The site on this DUF5678 domain-containing protein, from an unclassified member of Candidatus Altiarchaeales, posed a problem of mixed chemistry. Aromatic and aliphatic side chains lay among acidic and basic ones, so a binder had to cover nonpolar surface without leaving buried charges unpaired.

Target sequence: MESYLNIHEGALKDFREDVKYFIDHKDELTEKYPNNWVGIYHHRVVGVNKDLNTLIGDLAKHGISPGKAVVEYLSTKETIMIL

Starting nanobody (VHH): QVQLVESGGGPVEAGGSLRLSCAASGRTSGYYLMAWFRQAPGKEREFLSVLTRGGPAASIADSVKGRFTMSRDPAKITVYLQMNGLKPEDTAVYYCAADKVVGSNDDDDDDDLIDWGQGTQVTVSS

Modelled complex:
């Protein structure tokens, strides 16, 4: 079986599980931090900031590569990419 | 299901650049991770990059870090793979993938399915 789990189980699985965390907590996080960027890494909120570049810098300071974290915008507007 | 169409492949000389595109279509209420993979002749499919739906940052494989960059156009349902400093070992079929993610209280069978494009050939000559 050539599923993505067999090819890149660790890295993609971590991303996928952190996206699940975001989906599960999106409404709570948006109510708490409206119109902020959130960083999620290993099932934890690891940063919140109104400015994306600041959040990315904070992640790097704490040893978290920004490309390894799930970074999402907590929009109070009803606009979601189809994908 | 998401339909994916890759484009932008072709022959290129070593040291050159290519920009691959993946156009996504299909109406769904799911959250999808978009990713690039490649498969060289006789080798297993190799993960290259993944981008979250709402985030601007991408995770990228160490083998191509510094040379390949994944991005998206928020105004379009399109993701890109910018490939610079191409080498003959980059010769492969490049695939776009969409991986649906569901919440923890959702046990949809589609949670483990990946939608794949048909691929686009990149051939790097020395």

All structures were computed, and every verdict on binding came from a prediction of the interface, with nothing measured. Numbering is sequential along each chain and follows no antibody scheme. Residues belong to the binder unless assigned to the target. Each design was made from, and compared with, the best one so far, called the incumbent.

## Design 1: position 54

Glutamine was put in place of Gly54, a CDR2 residue whose backbone hydrogen-bonded to target Glu72. The design came out ahead in the prediction and became the incumbent. Gln54 bonded to the same glutamate through its side chain, suggesting that an amide with some reach suited this carboxylate.

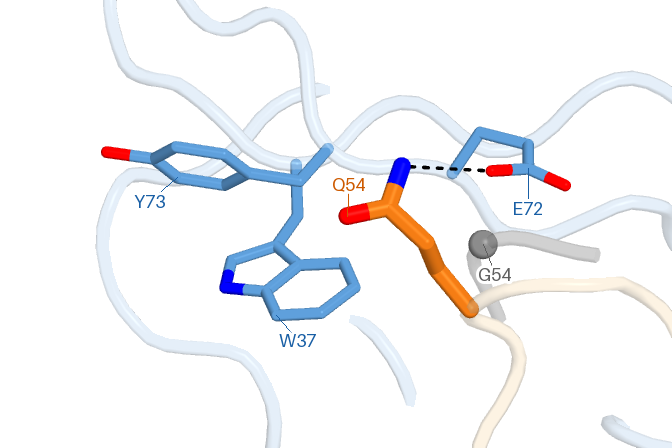
Glutamine in place of Gly54 near target Trp37, Glu72 and Tyr73, with the old residue gray, the new one orange and target residues blue. Dashes in these pictures mark polar contacts in a single prediction; the text goes by what most predictions agree on, which may be fewer bonds.

## Design 2: position 102

This design had threonine in place of Val102 in CDR3, which made a backbone hydrogen bond to target Lys20. The modelled interface was about as good as before, and the incumbent stayed. Thr102 kept the bond, as expected for a main-chain contact.

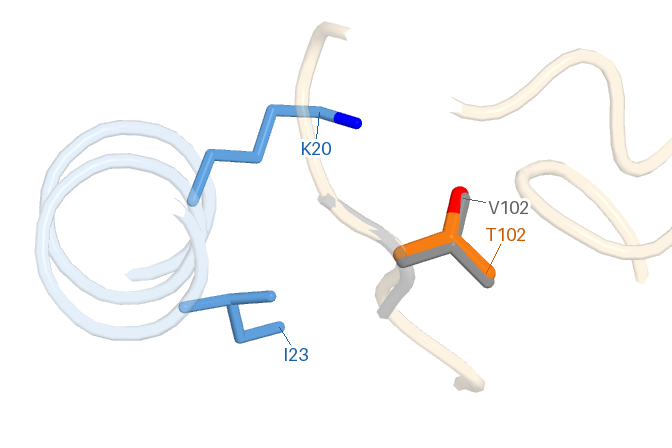
Threonine in place of Val102, with target Lys20 and Ile23.

## Design 3: positions 52 and 102

Tyrosine in place of Thr52, which rested against target Phe15 and Val70, was combined with threonine in place of Val102, the backbone partner of target Lys20. The pair outperformed the incumbent in silico and was carried forward.

Tyr52 met target Phe15, Val19 and Glu72, hydrogen-bonding to the last. The pose shifted: Thr28 and Gly30 formed backbone bonds with target Leu83 and Met81, while Tyr31 left target Val19 and Glu72. Since Thr102 alone had been neutral, the tyrosine probably supplied the gain.

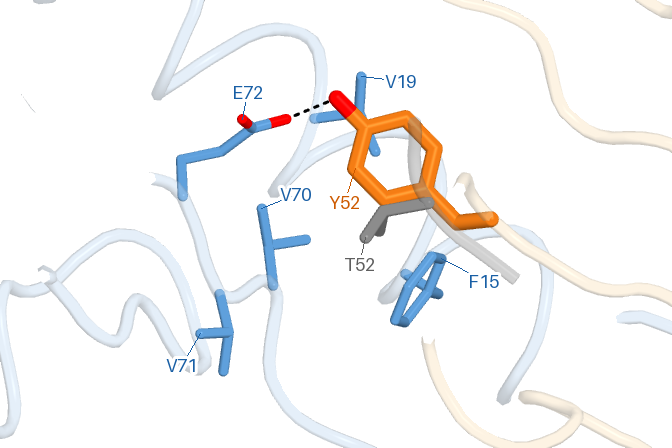
Tyrosine in place of Thr52, with target Phe15, Val19, Val70, Val71 and Glu72.

## Design 4: positions 57 and 59

Isoleucine went in place of Ala57, which grazed target Gly67, and leucine in place of Ser59, which had no consistent partner. The modelled interface deteriorated, and neither swap was kept. In a shifted pose, Ile57 touched target Ile56 and Gly67, and Leu59 reached target Ala11, Gly67 and Lys68. Framework residues Phe37 and Arg45 lost target Leu5 and Met1, so the repositioning may have cost more than the new packing returned.

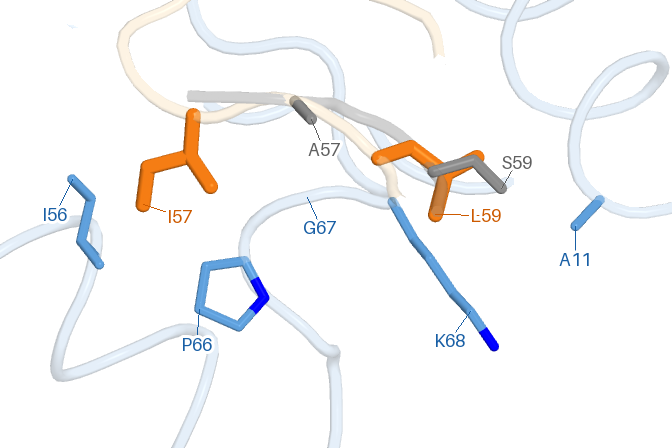
Leucine in place of Ser59 and isoleucine in place of Ala57, with the old binder laid onto the new pose beside target Ala11, Ile56, Gly67 and Lys68.

## Design 5: positions 52, 59 and 111

Threonine returned in place of Tyr52, which contacted target Phe15, Val19 and Glu72. Leucine went in place of the unengaged Ser59, and isoleucine in place of Asp111, a CDR3 residue salt-bridged to target Arg16 and Lys20. This combination came out ahead in the prediction, giving an incumbent with Gln54, Leu59, Thr102 and Ile111.

The pose moved again. Leu59 lay against target Ala11, Phe15, Gly67 and Lys68, Ile111 met target Ile7, and Thr52 held target Phe15. Tyr31 recovered target Val19 and Glu72, while the backbone bonds gained in design 3 disappeared. Added nonpolar burial plausibly helped, but no swap was isolated. Leu59 had missed target Phe15 in design 4, so its value may have depended on its surroundings.

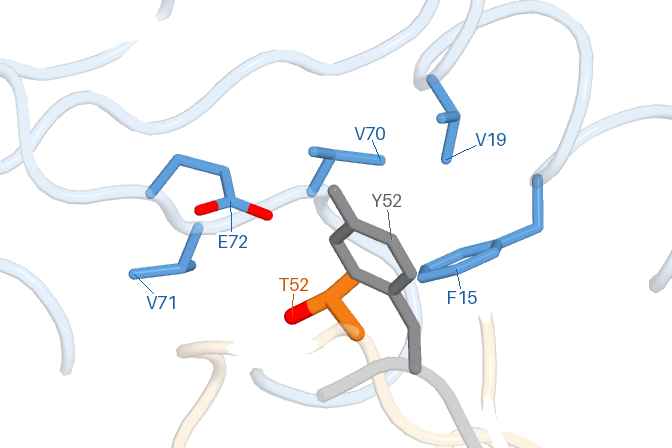
Threonine in place of Tyr52, with target Phe15, Val19, Val70, Val71 and Glu72.

## Design 6: positions 30, 55 and 59

The swaps were isoleucine in place of Gly30, methionine in place of Gly55 and isoleucine in place of Leu59. Gly30 had no regular partner, Gly55 brushed target Val71, and Leu59 occupied the patch around target Ala11 and Phe15. The design underperformed badly in silico. No reliable arrangement of the complex emerged, so contacts could not explain the loss.

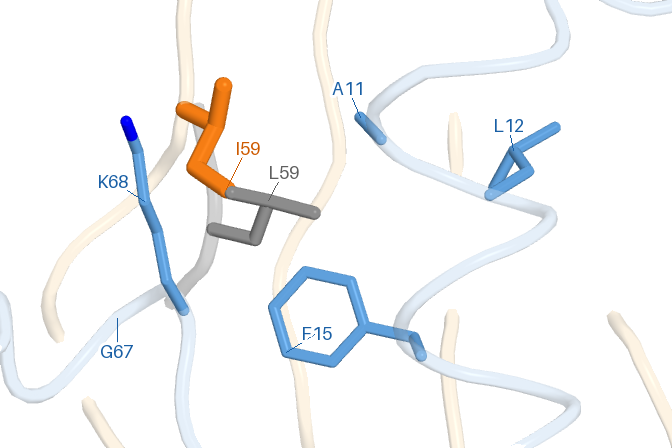
Isoleucine in place of Leu59, with target Ala11, Leu12, Phe15, Gly67 and Lys68.

## Design 7: position 106

Serine was put in place of Asp106, a CDR3 residue without lasting target contact. The prediction was essentially level, and the incumbent remained. Ser106 was equally unengaged, which probably explained why removing the charge mattered little.

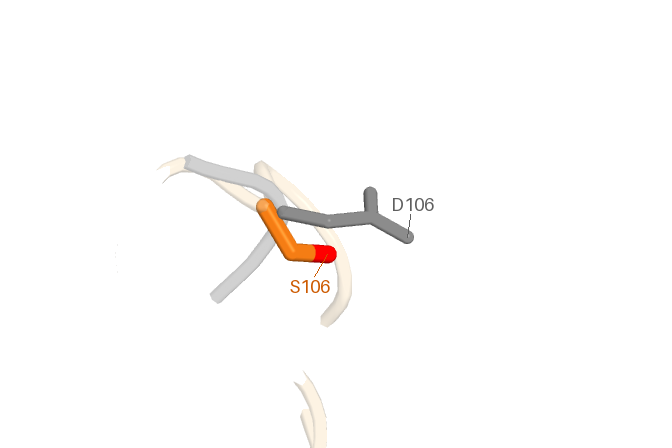
Serine in place of Asp106, with no target residue near enough to draw.

## Design 8: positions 30, 57 and 59

Histidine went in place of the unengaged Gly30, aspartate in place of Ala57, which touched target Pro66, and proline in place of Leu59, beside target Phe15. The result came out far behind in the prediction, with no dependable pose. Proline may have distorted the backbone, or aspartate may have suited its nonpolar neighbour poorly, but the swaps were not separated.

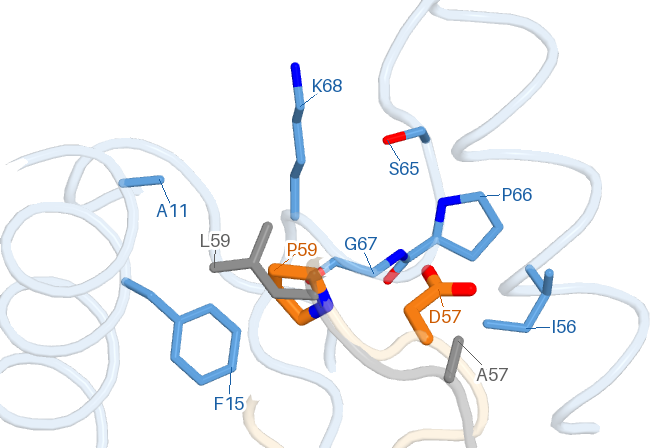
Proline in place of Leu59 and aspartate in place of Ala57, laid onto the earlier pose near target Ala11, Phe15, Pro66 and Gly67.

## Design 9: positions 52, 103 and 104

This design carried serine in place of Thr52, which touched target Phe15, and leucine in place of both Gly103 and Ser104. Gly103 skimmed target Ile23 and Asp24, while Ser104 bonded to that aspartate through backbone and side chain. The modelled interface deteriorated. Ser52 retained target Phe15, Leu103 found no partner, and Leu104 lay against target Arg16. Losing the bonds to target Asp24 was one plausible cause.

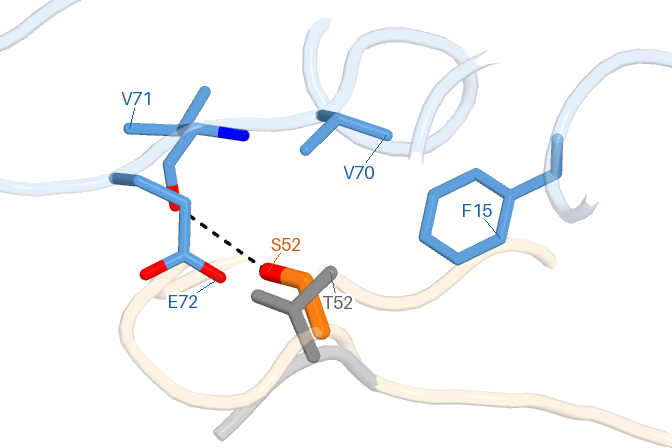
Serine in place of Thr52, with target Phe15, Val70, Val71 and Glu72.

## Design 10: positions 29 and 56

Aspartate in place of Ser29, which had no stable contact, accompanied lysine in place of Pro56, which sat against target Leu52, Ile56 and Val71. In silico, the pair underperformed by a wide margin. Asp29 remained unengaged, and Lys56 kept only target Leu52. A flexible, charged side chain was probably a poor match for this aliphatic patch.

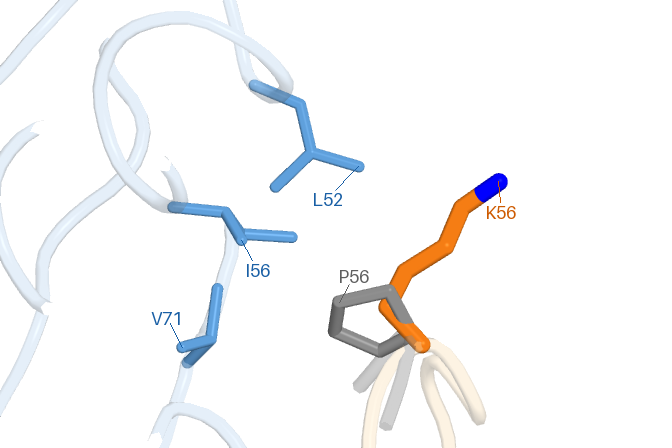
Lysine in place of Pro56, with target Leu52, Ile56 and Val71.

## Design 11: positions 54 and 56

Serine went in place of Gln54, then bonded to target Glu72 and the backbone of target Tyr73, and valine in place of Pro56 on its aliphatic patch. The design came out behind in the prediction. Ser54 bonded to the backbone of target Val71, reaching target Glu72 with a main-chain bond instead. Val56 exchanged target Ile56 for target Trp37. Retaining polar and nonpolar character at the respective positions may have limited the damage.

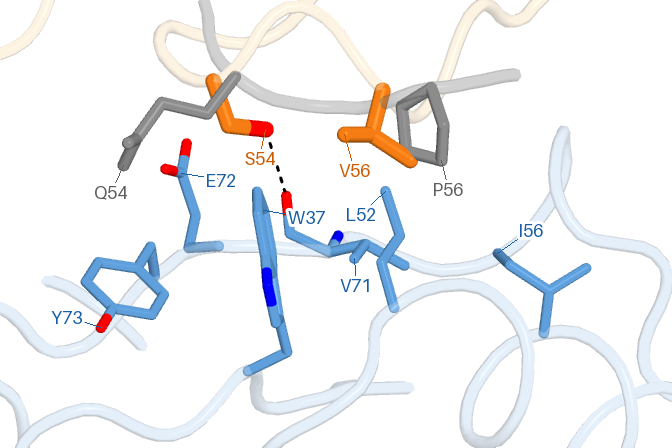
Valine in place of Pro56 and serine in place of Gln54, with target Trp37, Leu52, Ile56, Val71, Glu72 and Tyr73.

## Design 12: positions 28, 33 and 111

Isoleucine was put in place of Thr28, at the fringe of target Met81 and Leu83. With it came tryptophan in place of Leu33, which covered target Phe15 and Val19, and tyrosine in place of Ile111, next to target Ile7. The modelled interface deteriorated sharply.

Ile28 touched target Met81, and Tyr111 spread over target Tyr4, Leu5 and Ile7 while bonding to target His8. Trp33, however, only grazed target Val19, which Tyr31 also lost. The indole may have been too bulky for this central position.

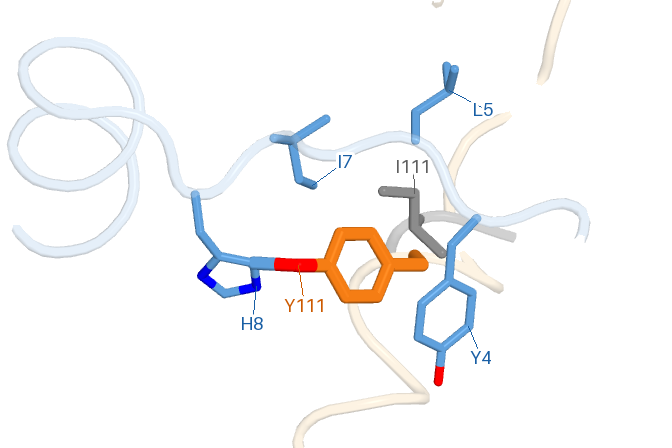
Tyrosine in place of Ile111, with target Tyr4, Leu5, Ile7 and His8.

## Design 13: positions 33 and 104

Tyrosine in place of Leu33, the neighbour of target Phe15 and Val19, was paired with isoleucine in place of Ser104, the partner of target Asp24. The design fell far behind in the prediction and could not be placed with confidence. Crowding at 33 and lost hydrogen bonding at 104 were both possible causes.

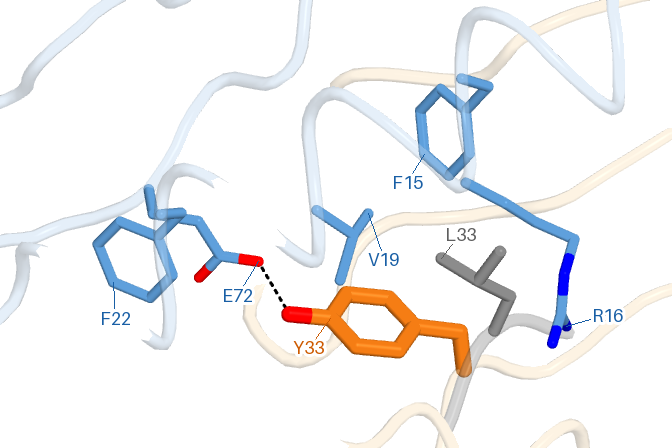
Tyrosine in place of Leu33, with target Phe15, Arg16, Val19, Phe22 and Glu72.

## Design 14: positions 31 and 101

Serine went in place of Tyr31, which covered target Val19, Phe22 and Ile23 and bonded to target Glu72. Aspartate went in place of Val101, which nestled among target Arg16, Val19, Lys20 and Ile23. The pair underperformed severely in silico. The pose shifted, and neither new residue held a contact. Despite its positive charges, this helical face apparently favored nonpolar cover.

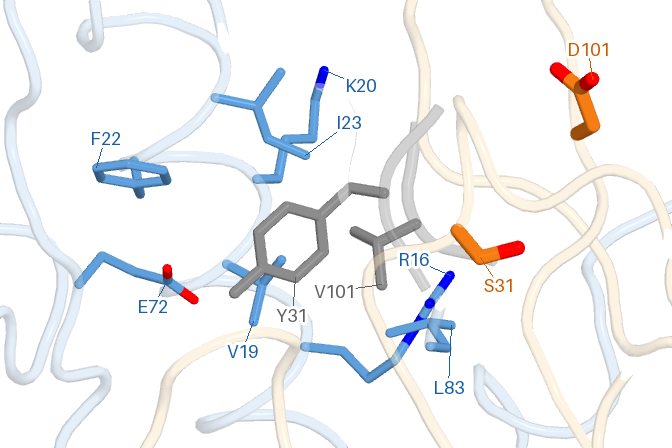
Serine in place of Tyr31 and aspartate in place of Val101, with target Arg16, Val19, Lys20, Phe22, Ile23 and Glu72.

## Design 15: positions 59 and 114

The swaps were lysine in place of Leu59, which spanned target Ala11, Phe15, Gly67 and Lys68, and threonine in place of Ile114, which touched target Ile7 and His8. The modelled interface deteriorated greatly. Lys59 kept only target Ala11 and Phe15, and Thr114 disengaged. Repulsion from target Lys68 and reduced nonpolar burial may both have contributed.

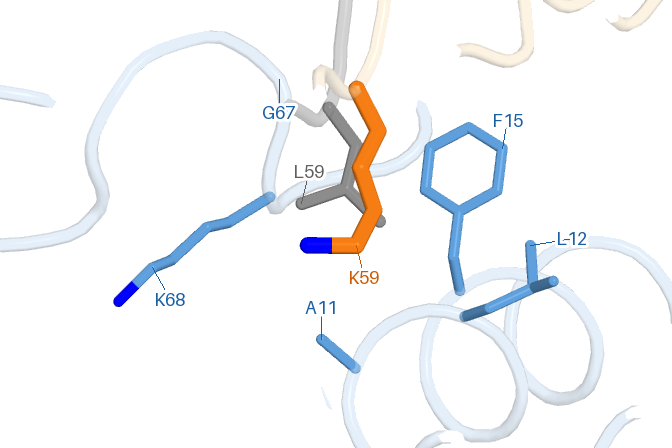
Lysine in place of Leu59, with target Ala11, Leu12, Phe15, Gly67 and Lys68.

## Design 16: position 59

Isoleucine in place of Leu59, the bridge from target Ala11 and Phe15 to target Gly67 and Lys68, was tested alone. It came out far behind in the prediction. Ile59 retained only target Phe15, while Pro56 and Ala57 lost target Leu52 and Pro66, respectively. Because the two residues are isomers, shape was the likely cause: branching next to the backbone may have unseated this stretch of CDR2. This swap might also have sufficed to explain design 6.

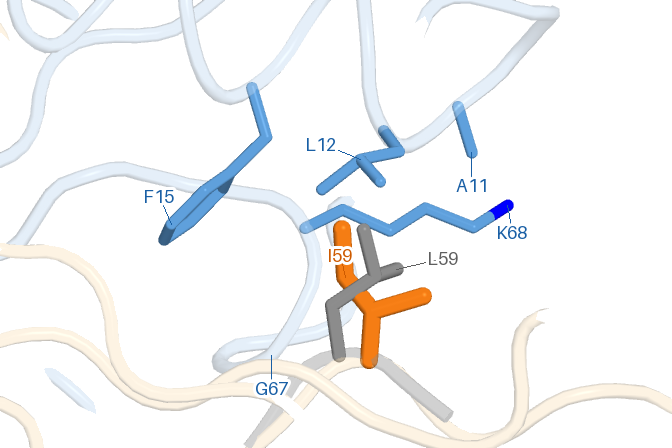
Isoleucine in place of Leu59, beside target Ala11, Leu12, Phe15, Gly67 and Lys68.

## Design 17: positions 52, 101 and 104

Histidine went in place of Thr52, tryptophan in place of Val101 and tyrosine in place of Ser104. The old residues had contacted target Phe15, the target helix from Arg16 to Ile23, and target Asp24, respectively. The design underperformed heavily in silico and gave no trustworthy pose. The larger rings may have obstructed close approach, although no contacts were available to show this.

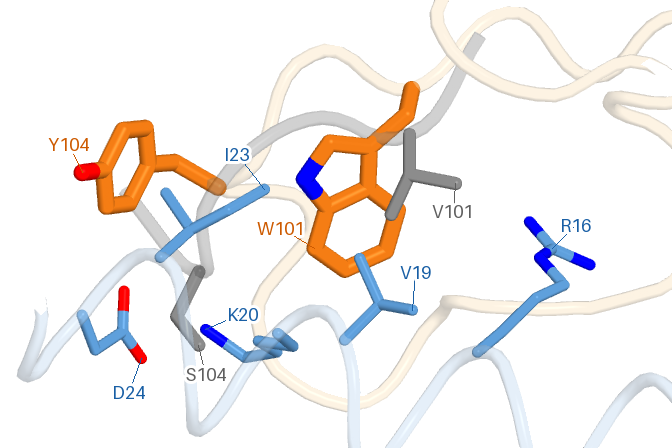
Tryptophan in place of Val101 and tyrosine in place of Ser104, with target Arg16, Val19, Lys20, Ile23 and Asp24.

## The resulting nanobody

Design 5 was the best overall, differing from the start by Gln54, Leu59, Thr102 and Ile111. It came out far ahead of the starting nanobody in the prediction, and its interface was modelled with moderate confidence.

Final sequence: QVQLVESGGGPVEAGGSLRLSCAASGRTSGYYLMAWFRQAPGKEREFLSVLTRQGPAALIADSVKGRFTMSRDPAKITVYLQMNGLKPEDTAVYYCAADKVTGSNDDDDDIDLIDWGQGTQVTVSS

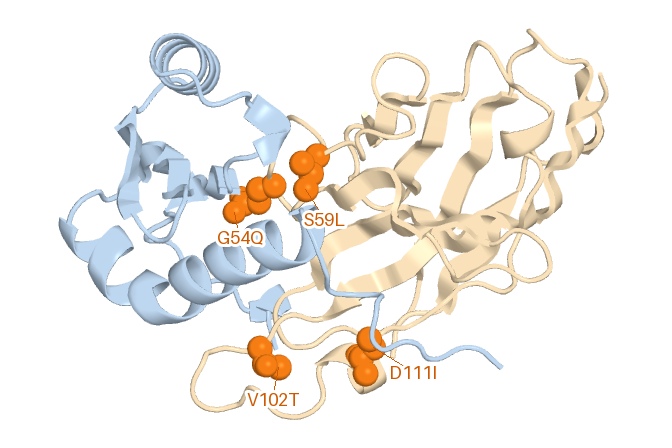
The whole final complex, with the target pale blue, the binder pale orange and the side chains that differ from the start as orange spheres.

The predictions favored closely fitted nonpolar cover of the target helix bearing Phe15, Val19 and Ile23, supplied by aromatic Tyr31 and aliphatic Leu33 and Val101. In CDR2 they favored leucine specifically at 59, and compact Pro56 against target Leu52, Ile56 and Val71. Ile111 and Ile114 joined framework residues around target Ile7. Polar partners completed the interface: Gln54 for target Glu72, Ser104 for target Asp24, Asp99 for target Arg16, and Asp110 for target Arg16 and Lys20.

The predictions disfavored isoleucine at 59, along with designs carrying aromatic rings at 33, charges at 56, 59 or 101, or large hydrophobic residues at 104. Only the preferences at 54 and 59 rested on single swaps, and the rest were inferred from combinations. Added contacts often failed to help when the existing fit was disturbed.